# Fitting an antibody to a charged strand and a neighbouring helix

An exposed β-strand offers backbone hydrogen bonds, but here acidic and basic side chains crowd around it, and the helix alongside mixes hydrophobic patches with more charges. A binder has to cover the hydrophobic parts without stranding charged groups away from water. The target is a YokE-like PH domain-containing protein from Mesoplasma, possibly just one domain of it, and the binder is an antibody Fv. Every structure and outcome here is computed, not measured.

Target: MIFDLEKMLYLIVGSIDNEPWLLLLTDQRIIMIQKETEMGSFIQQYGLEEVNDLKLDSFGKIAALTFIFENKSLIKVDYLSLKQANEFGRLLVEAIENWTNKLDQFLV

Starting antibody: VH: QVQLVQSGSELKKPGASVKVSCKASGYPFTKFAIHWVRQAPGQGLEWMGWINTKTGEPTYADDFKGRFVFSLDTSVSTAYLQISSLKAEDTAVYYCARSNGLETIIAYWGQGTLVTVSS VL: DIVMTQSPLSLPVTPGEPASISCKSSQSLKDEDGDTQYLAWYLQKPGQSPQLLIYWVQVRASGVPDRFSGSGSGTDFTLKISRVEAEDVGVYYCKQSYGGQAFGQGTKLEIK

The predicted pose of the binder on its target:
């Protein structure tokens, strides 16, 4: 799941299509994990470079995050803590910036 | 370091055209959209639109559909704003800008290019 | 189109005092999932390009001092500066990105 020098940054739990999912942010990607289905575990992952935007909606202290990827696919994660959703987004922006800085060093 | 360096100021007559350049450095150019923002003298900021740097597809705010054209040269990491049929009311500073990674949130700005349209 | 209206347009402040800037949208920034957080704040210091202060209503951009805070929902949004410093002078803009993108008209913060 986590490779070599990859750093785990943040972990939150939310709902995708009424099923519980773990969302793991690392310094390289977003990993979405669902376990305990009759068909086994489901893992989806997206490189930080694939993220075009992230929409945050709030309803009181509950939030939804909608990931908007470069292939125009959308993933909505519901029933998040608003505080955790905000922190996830803040850390994602930092991770994207740090990831582009690593690419810039490589391209020189 | 992310940098957006714009071309120098322009003095034009009504009816002429102008092309403002915005050269990006310090990041992978095609991974982030470029926004254009106008500021008339003594006025506020006005979002003009943006261009997808991977596809070259522009999106224009309603007031900027027509004489304003966004384009790219990805081989030199440069975005362009072209304004045709210049009018006196086009006198403004024009900024290019890049997102913070979330494409609707502008974070990195060029220094601005003053375009003056005077008869 | 969503129009963003700021108040006050001019805000003279004594250094060390708090400041508060209001931004109101012509339509509620709301969808079926709740209050969208597509509201940001920018500062343009004299003679400079704008800089991002806050996005998602309340998230401070990197390097922005914690004396800046944002709040609000629906149509009403507020930027607060807990203690104004001399380097805070300039024009503050809110910006919505929920329906198109649009800036407010700006609030000029000045030292008395």

Numbering is sequential along each chain. Antibody residues are labelled heavy or light; all others belong to the target. Each trial modifies the best design so far, called the template.

At the start, heavy CDR-H3 and light CDR-L1 lie along the strand from Asn52 to Ser58. Heavy CDR-H1 and light CDR-L2 meet the helix, and light Trp56 packs against both strand and helix.

## Trial 1

The substitutions are heavy Leu102Pro + light Gly34Ser + light Tyr38Val + light Tyr55Asn. Heavy Leu102 packs against Asp53, Leu54 and Val93, while light Gly34 grazes Asp57 and Ser58. Light Tyr38 rests on Lys55, and light Tyr55, a framework residue, on Val93.

Carrying these, the antibody is predicted to bind far more weakly than the template. No reliable pose emerges, perhaps because so much packing surface goes at once.

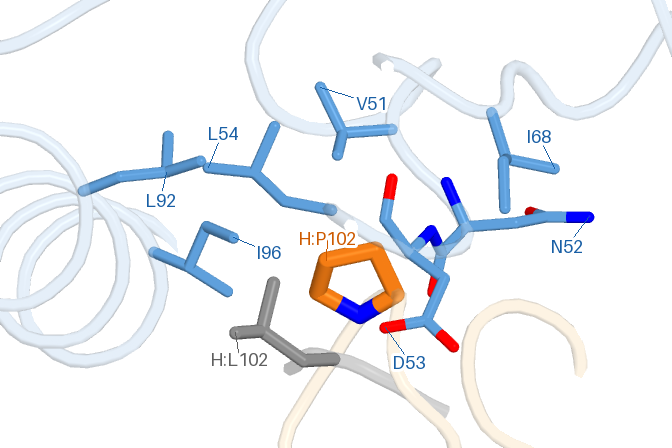
Heavy Leu102Pro laid onto the template's pose near Asp53, Leu54 and Ile96, with the old side chain gray, the new one orange and target residues blue. Throughout, dashed lines are the polar contacts of just the one model drawn; some don't hold up in repeat predictions, and the text doesn't count them.

## Trial 2

In heavy Phe32Ser + light Asp31Thr, the phenylalanine covers Ile96 and Thr100 on the helix. The aspartate forms a salt bridge with Lys55, though it sits near the like-charged Asp57.

The prediction is a regression from the template. The serine makes no lasting contact, and the threonine only brushes Lys55 and Asp57. Lost hydrophobic cover, the lost charge pair or both could be responsible.

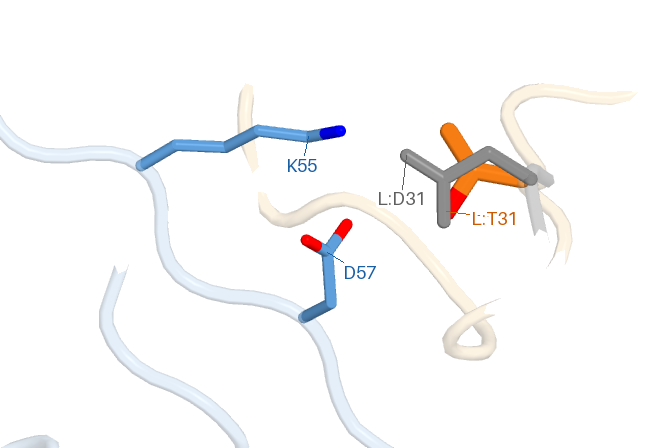
Light Asp31Thr beside Lys55 and Asp57.

## Trial 3

Next comes heavy Asn100Thr + heavy Glu103Pro + light Asp33Glu + light Asp35Glu. Heavy Asn100 touches Val93, and light Asp33 pairs with Lys76. Heavy Glu103 and light Asp35 make backbone hydrogen bonds with Asn52 and Ser58, respectively.

Against the template, computed binding is weaker. The Val93 and Ser58 contacts survive, but light Glu33 touches Lys76 without a salt bridge. The Asn52 bond also goes, plausibly because proline has no amide hydrogen and constrains the loop.

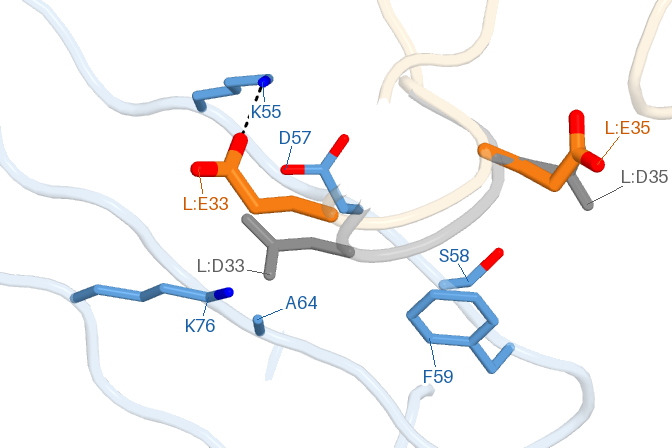
Light Asp33Glu + light Asp35Glu near Lys55, Asp57, Ser58 and Lys76.

## Trial 4

This trial combines heavy Gly101Leu + heavy Leu102Tyr + heavy Glu103Gln + light Asp35Asn. Heavy Gly101 skims Val51, Asn52 and Ile96, next to heavy Leu102 between strand and helix. The two acidic residues hold the strand's backbone at Asn52 and Ser58.

The variant's predicted grip is far looser, and its placement is uncertain. Adjacent bulky replacements may overcrowd the tip of CDR-H3.

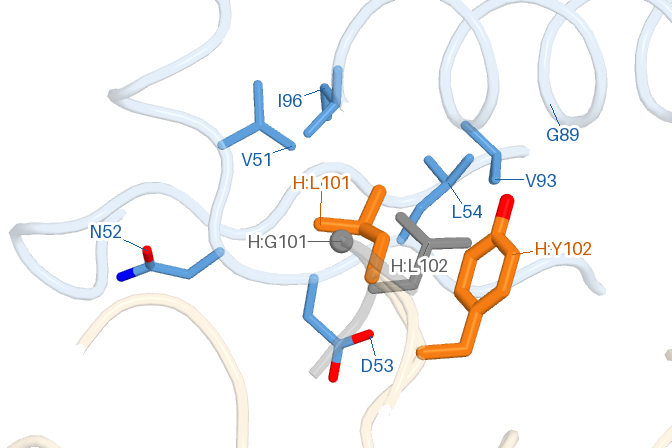
Heavy Leu102Tyr + heavy Gly101Leu near Asn52, Leu54, Val93 and Ile96.

## Trial 5

Here we have heavy Tyr27Asp + heavy Leu102Ile + light Asp31Ser + light Tyr55Val. Heavy Tyr27 just reaches Asp104, heavy Leu102 and light Tyr55 share Val93, and light Asp31 pairs with Lys55.

The set is predicted to destabilize the complex severely, leaving no dependable pose. Isoleucine keeps leucine's hydrophobicity but branches closer to the backbone; with so many changes, its own effect is unknown.

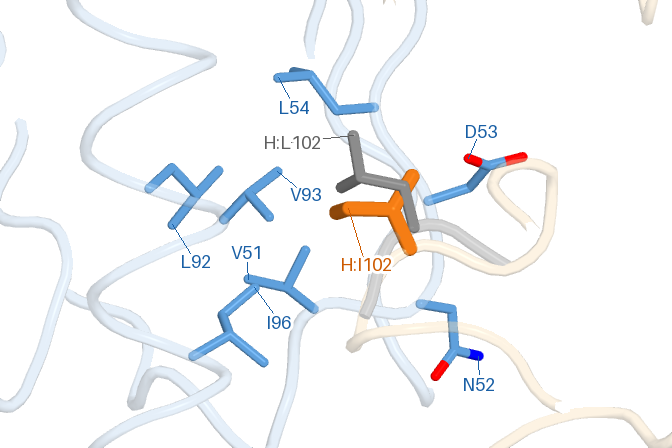
Heavy Leu102Ile near Asp53, Leu54, Val93 and Ile96.

## Trial 6

The pair is heavy Glu103Gln + light Gln37Arg. The glutamate bonds to Asn52's backbone with its charge close to Asp53. The light-chain glutamine bonds to Leu56's backbone and to Ser58.

With both substitutions, the antibody is expected to bind more strongly, and it becomes the template. The backbone bonds persist, and light Arg37 trades the Ser58 bond for packing against Asp57. Heavy Thr104 adds a backbone bond to Asp53, and light Asp33 a salt bridge to Lys55. Less negative charge facing the strand's aspartates probably helps, though either substitution could supply the benefit.

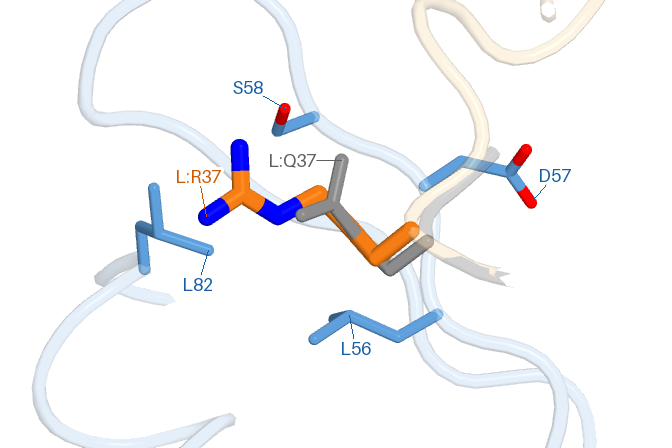
Light Gln37Arg near Leu56, Asp57, Ser58 and Leu82.

## Trial 7

Light Tyr55Ser + light Val59Pro alters residues facing the helix. The tyrosine now lightly touches Gly89, Arg90 and Val93, while the valine packs on Asn86 and Arg90.

The computed result is a step down from the template. The serine loses touch, the proline keeps only Asn86, and light Trp56 comes off Asn86. New hydrogen bonds from the heavy chain to Glu97 apparently cannot offset the thinner packing.

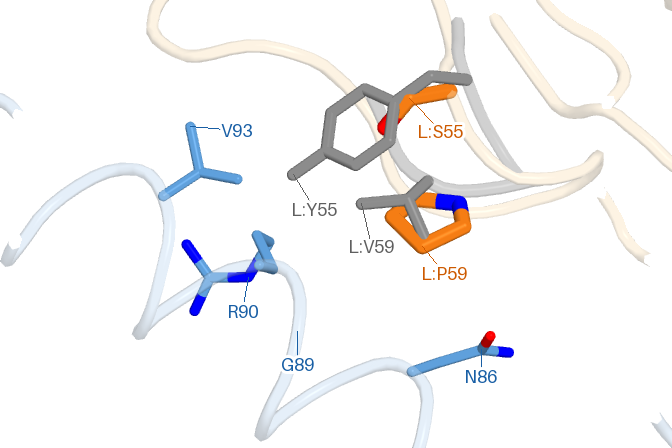
Light Val59Pro + light Tyr55Ser near Asn86, Gly89, Arg90 and Val93.

## Trial 8

The substitutions are heavy Leu102Arg + light Arg37Leu + light Tyr38Leu + light Tyr55His. Heavy Leu102 spans Leu54 and Val93, light Arg37 lies on Leu56 and Asp57, light Tyr38 meets Lys55, and light Tyr55 skims the helix.

Relative to the template, predicted binding is much weaker, with no trustworthy pose. A long, charged arginine in a largely hydrophobic spot is one plausible cause.

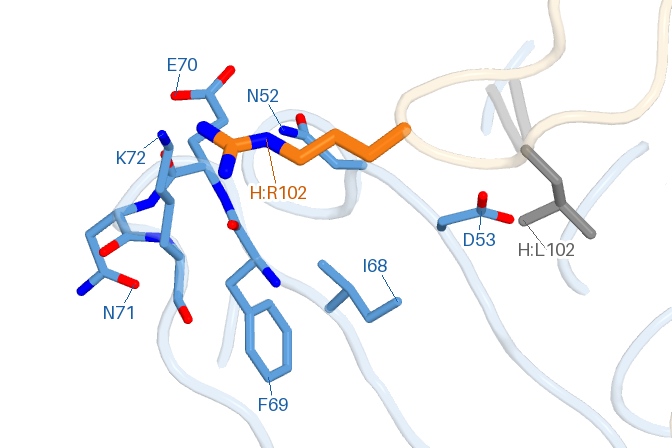
Heavy Leu102Arg laid onto the template's pose near Asn52, Asp53 and Glu70.

## Trial 9

In heavy Lys31Gly + heavy Leu102Gln, the lysine touches Glu49 and forms a salt bridge with Glu70. The leucine sits against Asp53, Leu54 and Val93.

The modelled grip is much looser than before. The glycine loses the salt bridge, and the glutamine hydrogen-bonds to Asp53 but gives up the leucine's packing. CDR-H3 also loses backbone bonds to Asn52 and Asp53, suggesting that the leucine helps seat the loop.

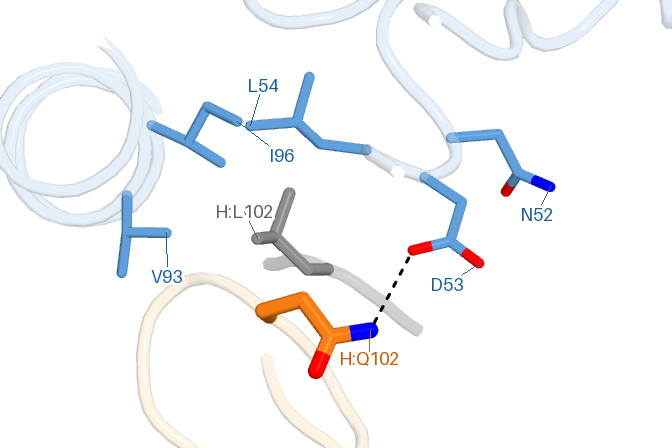
Heavy Leu102Gln near Asp53, Leu54 and Val93.

## Trial 10

Heavy Leu102Arg + light Asp35Trp replaces the leucine between strand and helix and the aspartate whose backbone bonds to Ser58.

The computed effect is a strongly destabilized complex with no settled pose. Burying a charge near Leu54 and Val93 could again explain it, although the bulky tryptophan may contribute.

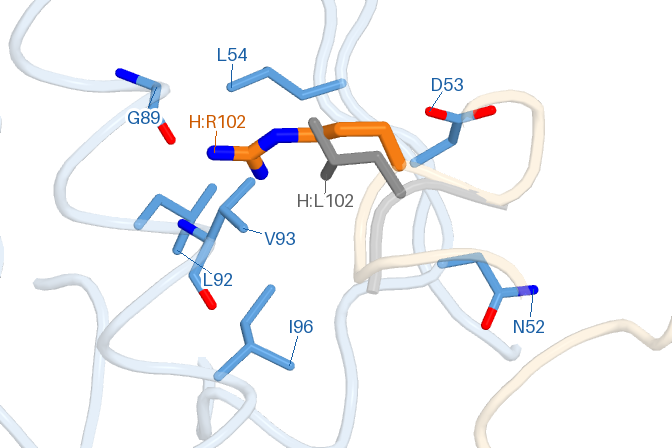
Heavy Leu102Arg laid onto the template's pose near Leu54, Leu92, Val93 and Ile96.

## Trial 11

Next is heavy Gly26Tyr + heavy Pro28Tyr + heavy Asn100Val + light Asp35Tyr. Along the helix, heavy Gly26 grazes Asn101, heavy Pro28 packs on Thr100 and Asp104, and heavy Asn100 meets Val93. Light Asp35 bonds to Ser58.

So changed, the antibody is predicted to be a far weaker binder. Heavy Tyr28 reaches Leu107, heavy Val100 adds Glu97, and light Tyr35 packs on Asp57 and Phe59. Yet backbone bonds to Asn52, Asp53 and Ser58 disappear, so the added bulk seems to disturb pairing with the strand.

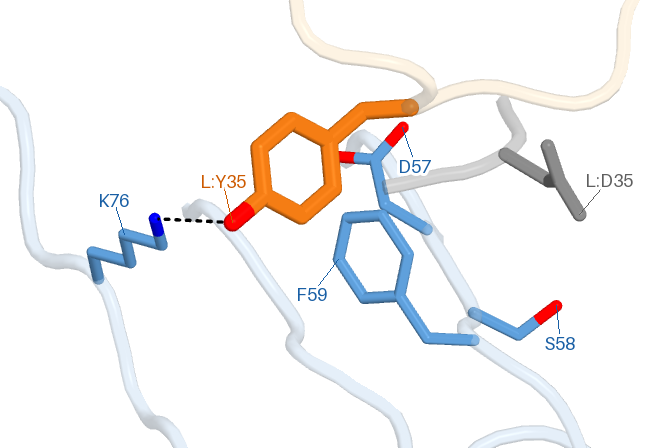
Light Asp35Tyr near Asp57, Ser58 and Phe59.

## Trial 12

This set is heavy Arg98Lys + light Asp31Ser + light Asp35Lys + light Tyr38Phe. Heavy Arg98 pairs with Glu97, light Asp31 and light Tyr38 engage Lys55, and light Asp35 bonds to Ser58.

The prediction is a large regression. The Glu97 bridge, Ser58 bond and aromatic packing remain, and light Ser31 bonds to Asp57. However, Lys55 loses its salt bridges to both light Asp31 and light Asp33. CDR-L1 probably needs its negative charge opposite the target's lysines.

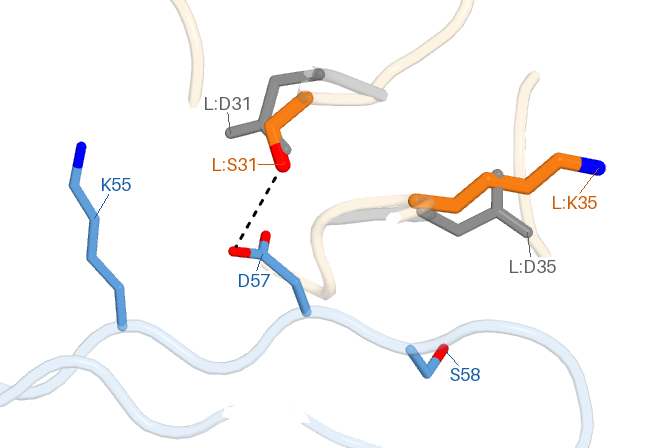
Light Asp35Lys + light Asp31Ser near Lys55, Asp57 and Ser58.

## Trial 13

In heavy Leu102Thr + light Tyr55Phe, the leucine links the strand to Val93, which the tyrosine only brushes.

Compared with the template, expected binding is weaker. The phenylalanine packs on Val93, but the threonine retains only Leu54, and CDR-H3's backbone pairing with the strand deteriorates. Threonine looks too short to span the gap.

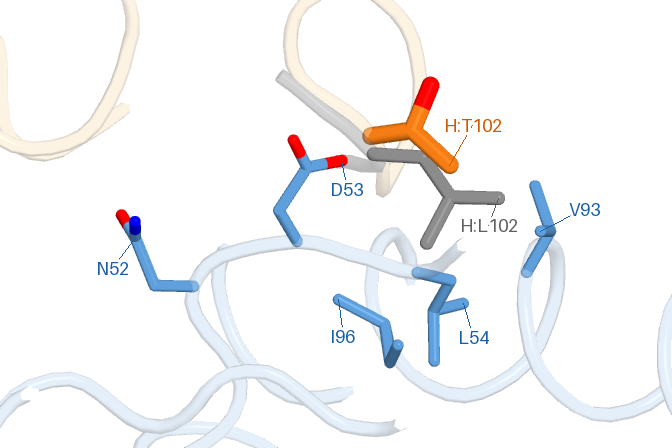
Heavy Leu102Thr near Asp53, Leu54 and Val93.

## Trial 14

Light Tyr55Lys + light Ser62Lys replaces the tyrosine skimming Gly89, Arg90 and Val93, and a CDR-L2 serine with no persistent target contact.

The variant's computed grip is far looser, and no clear pose forms. Positive charge near Arg90 may be unwelcome, or the framework tyrosine may support the surrounding loops.

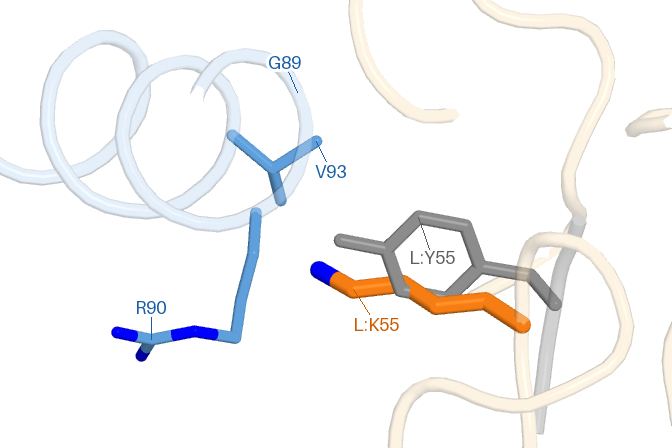
Light Tyr55Lys laid onto the template's pose near Gly89, Arg90 and Val93.

## Trial 15

Heavy Leu102Pro + light Ser62Leu changes the leucine on Asp53, Leu54 and Val93, along with that same noncontacting serine.

The pair is predicted to destabilize the complex. The proline keeps only Val93, heavy Gln103 rearranges its bonds to the strand, and light Leu62 just reaches Glu94. Where threonine kept only the strand, proline keeps only the helix, which suggests that touching both matters.

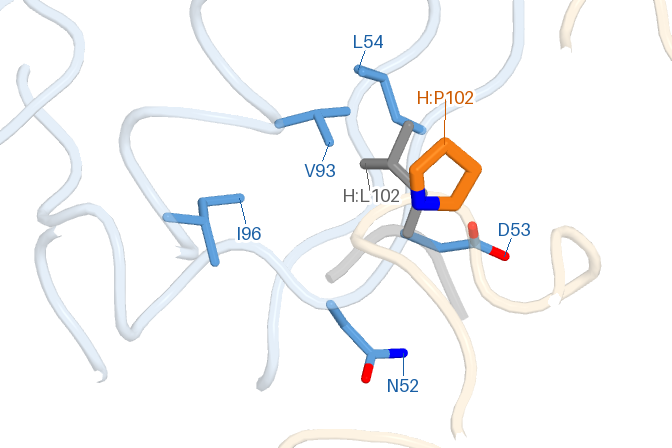
Heavy Leu102Pro near Asp53, Leu54 and Val93.

## Trial 16

The substitutions are heavy Ile34Met + heavy Asn100Thr + light Asp35Glu + light Gln58Glu. Heavy Ile34 makes no steady target contact, heavy Asn100 touches Val93, light Asp35 bonds to Ser58, and light Gln58 grazes Asn86.

Carrying these, the antibody is predicted to bind more strongly, and it becomes the template. The methionine stays off the target, and the Val93 and Ser58 contacts hold. Light Glu58 hydrogen-bonds to Asn86, light Thr36 engages Lys55 and Asp57, and light Arg37 reaches Leu82. The gain may come from this closer light-chain fit. Heavy Asn100Thr and light Asp35Glu also appeared in trial 3, so its loss need not have been their doing.

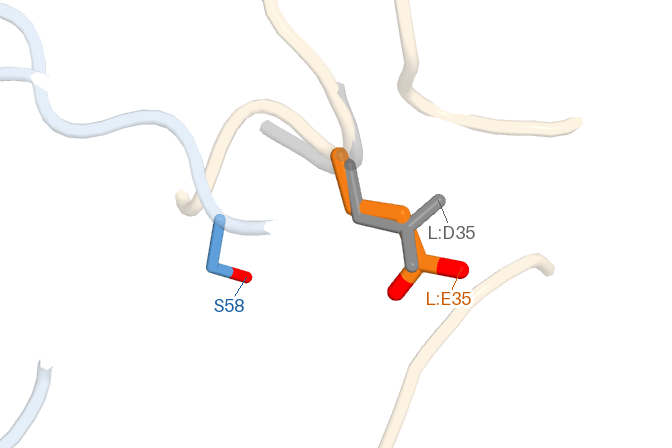
Light Asp35Glu beside Ser58.

## Trial 17

In heavy Tyr108Arg + light Thr36Val, the tyrosine makes only glancing contact with Glu97. The threonine packs on Lys55 and hydrogen-bonds to Asp57.

The prediction is essentially no change, and the template stays. The arginine gains a salt bridge to Glu97, but valine cannot keep the Asp57 bond, and light Asp33 loses its bridge to Lys55. Gains and losses may cancel.

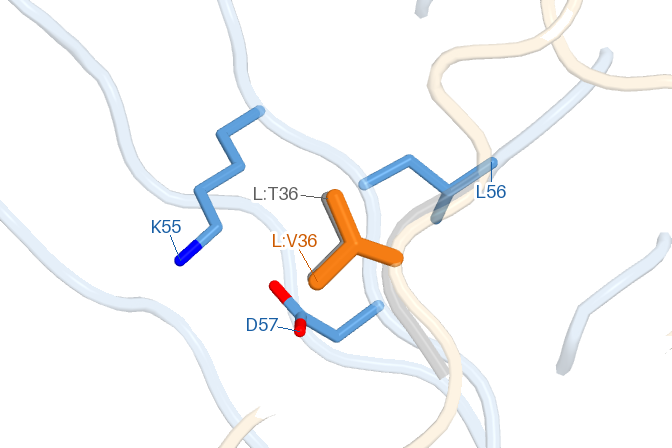
Light Thr36Val near Lys55, Leu56 and Asp57.

## Trial 18

Here the set is heavy Pro28Leu + heavy Gln103Tyr + light Thr36Ser + light Arg37Gln. Heavy Pro28 rests on Thr100 and Asp104, and heavy Gln103 on Asn52 and Asp53. Light Thr36 engages Lys55 and Asp57, while light Arg37 covers Leu56 and Leu82.

Against the template, modelled binding is weaker. The leucine adds Leu103, and the tyrosine adds a bond to Asn52 but leaves Asp53. The serine loses the threonine's contacts, and the glutamine regains Ser58 but lets go of Leu82. A looser CDR-L1 fit may outweigh the additions.

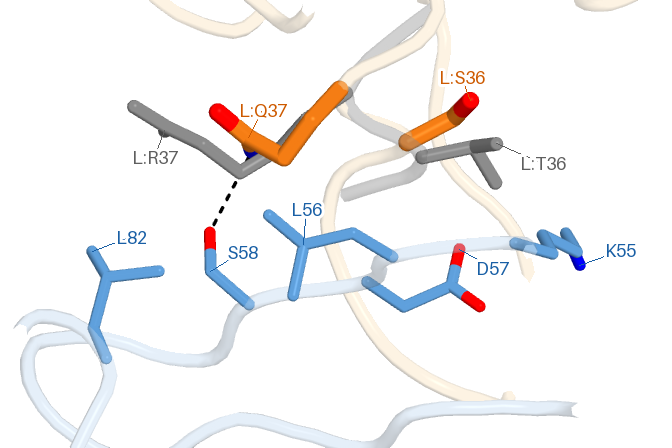
Light Arg37Gln + light Thr36Ser near Lys55, Leu56, Asp57, Ser58 and Leu82.

## What this target wants

The best design is that of trial 16, with a confidently modelled interface and stronger predicted binding than the start. It carries heavy Ile34Met + Asn100Thr + Glu103Gln and light Asp35Glu + Gln37Arg + Gln58Glu.

Final antibody: VH: QVQLVQSGSELKKPGASVKVSCKASGYPFTKFAMHWVRQAPGQGLEWMGWINTKTGEPTYADDFKGRFVFSLDTSVSTAYLQISSLKAEDTAVYYCARSTGLQTIIAYWGQGTLVTVSS VL: DIVMTQSPLSLPVTPGEPASISCKSSQSLKDEDGETRYLAWYLQKPGQSPQLLIYWVEVRASGVPDRFSGSGSGTDFTLKISRVEAEDVGVYYCKQSYGGQAFGQGTKLEIK

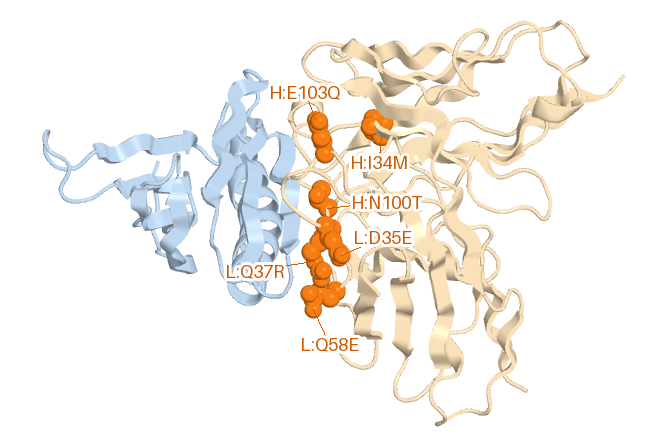
The final complex, with the target pale blue, the antibody pale orange and side chains that differ from the start as orange spheres.

No substitution was tested alone, so preferences at single positions are inferences. The predictions favor a hydrophobic core, with heavy Leu102 spanning Leu54 and Val93, heavy Phe32 on Ile96 and light Tyr55 beside Val93. Every variant replacing one of these fares worse. Light Trp56, never varied, also joins strand to helix.

Along the strand, they favor backbone hydrogen bonds from heavy Gln103, heavy Thr104, light Arg37 and light Glu35. Charge should match locally: neutral at heavy 103 beside Asp53, and acidic at light 31 and 33 opposite Lys55 and Lys76. Heavy Lys54 and heavy Arg98 supply the partners for Glu70 and Glu97, while light Thr36 and light Glu58 hydrogen-bond to Asp57 and Asn86.

The predictions argue against polar, charged or reshaped side chains at heavy 102, removing CDR-L1's acids, and adding bulk that costs backbone bonds to the strand.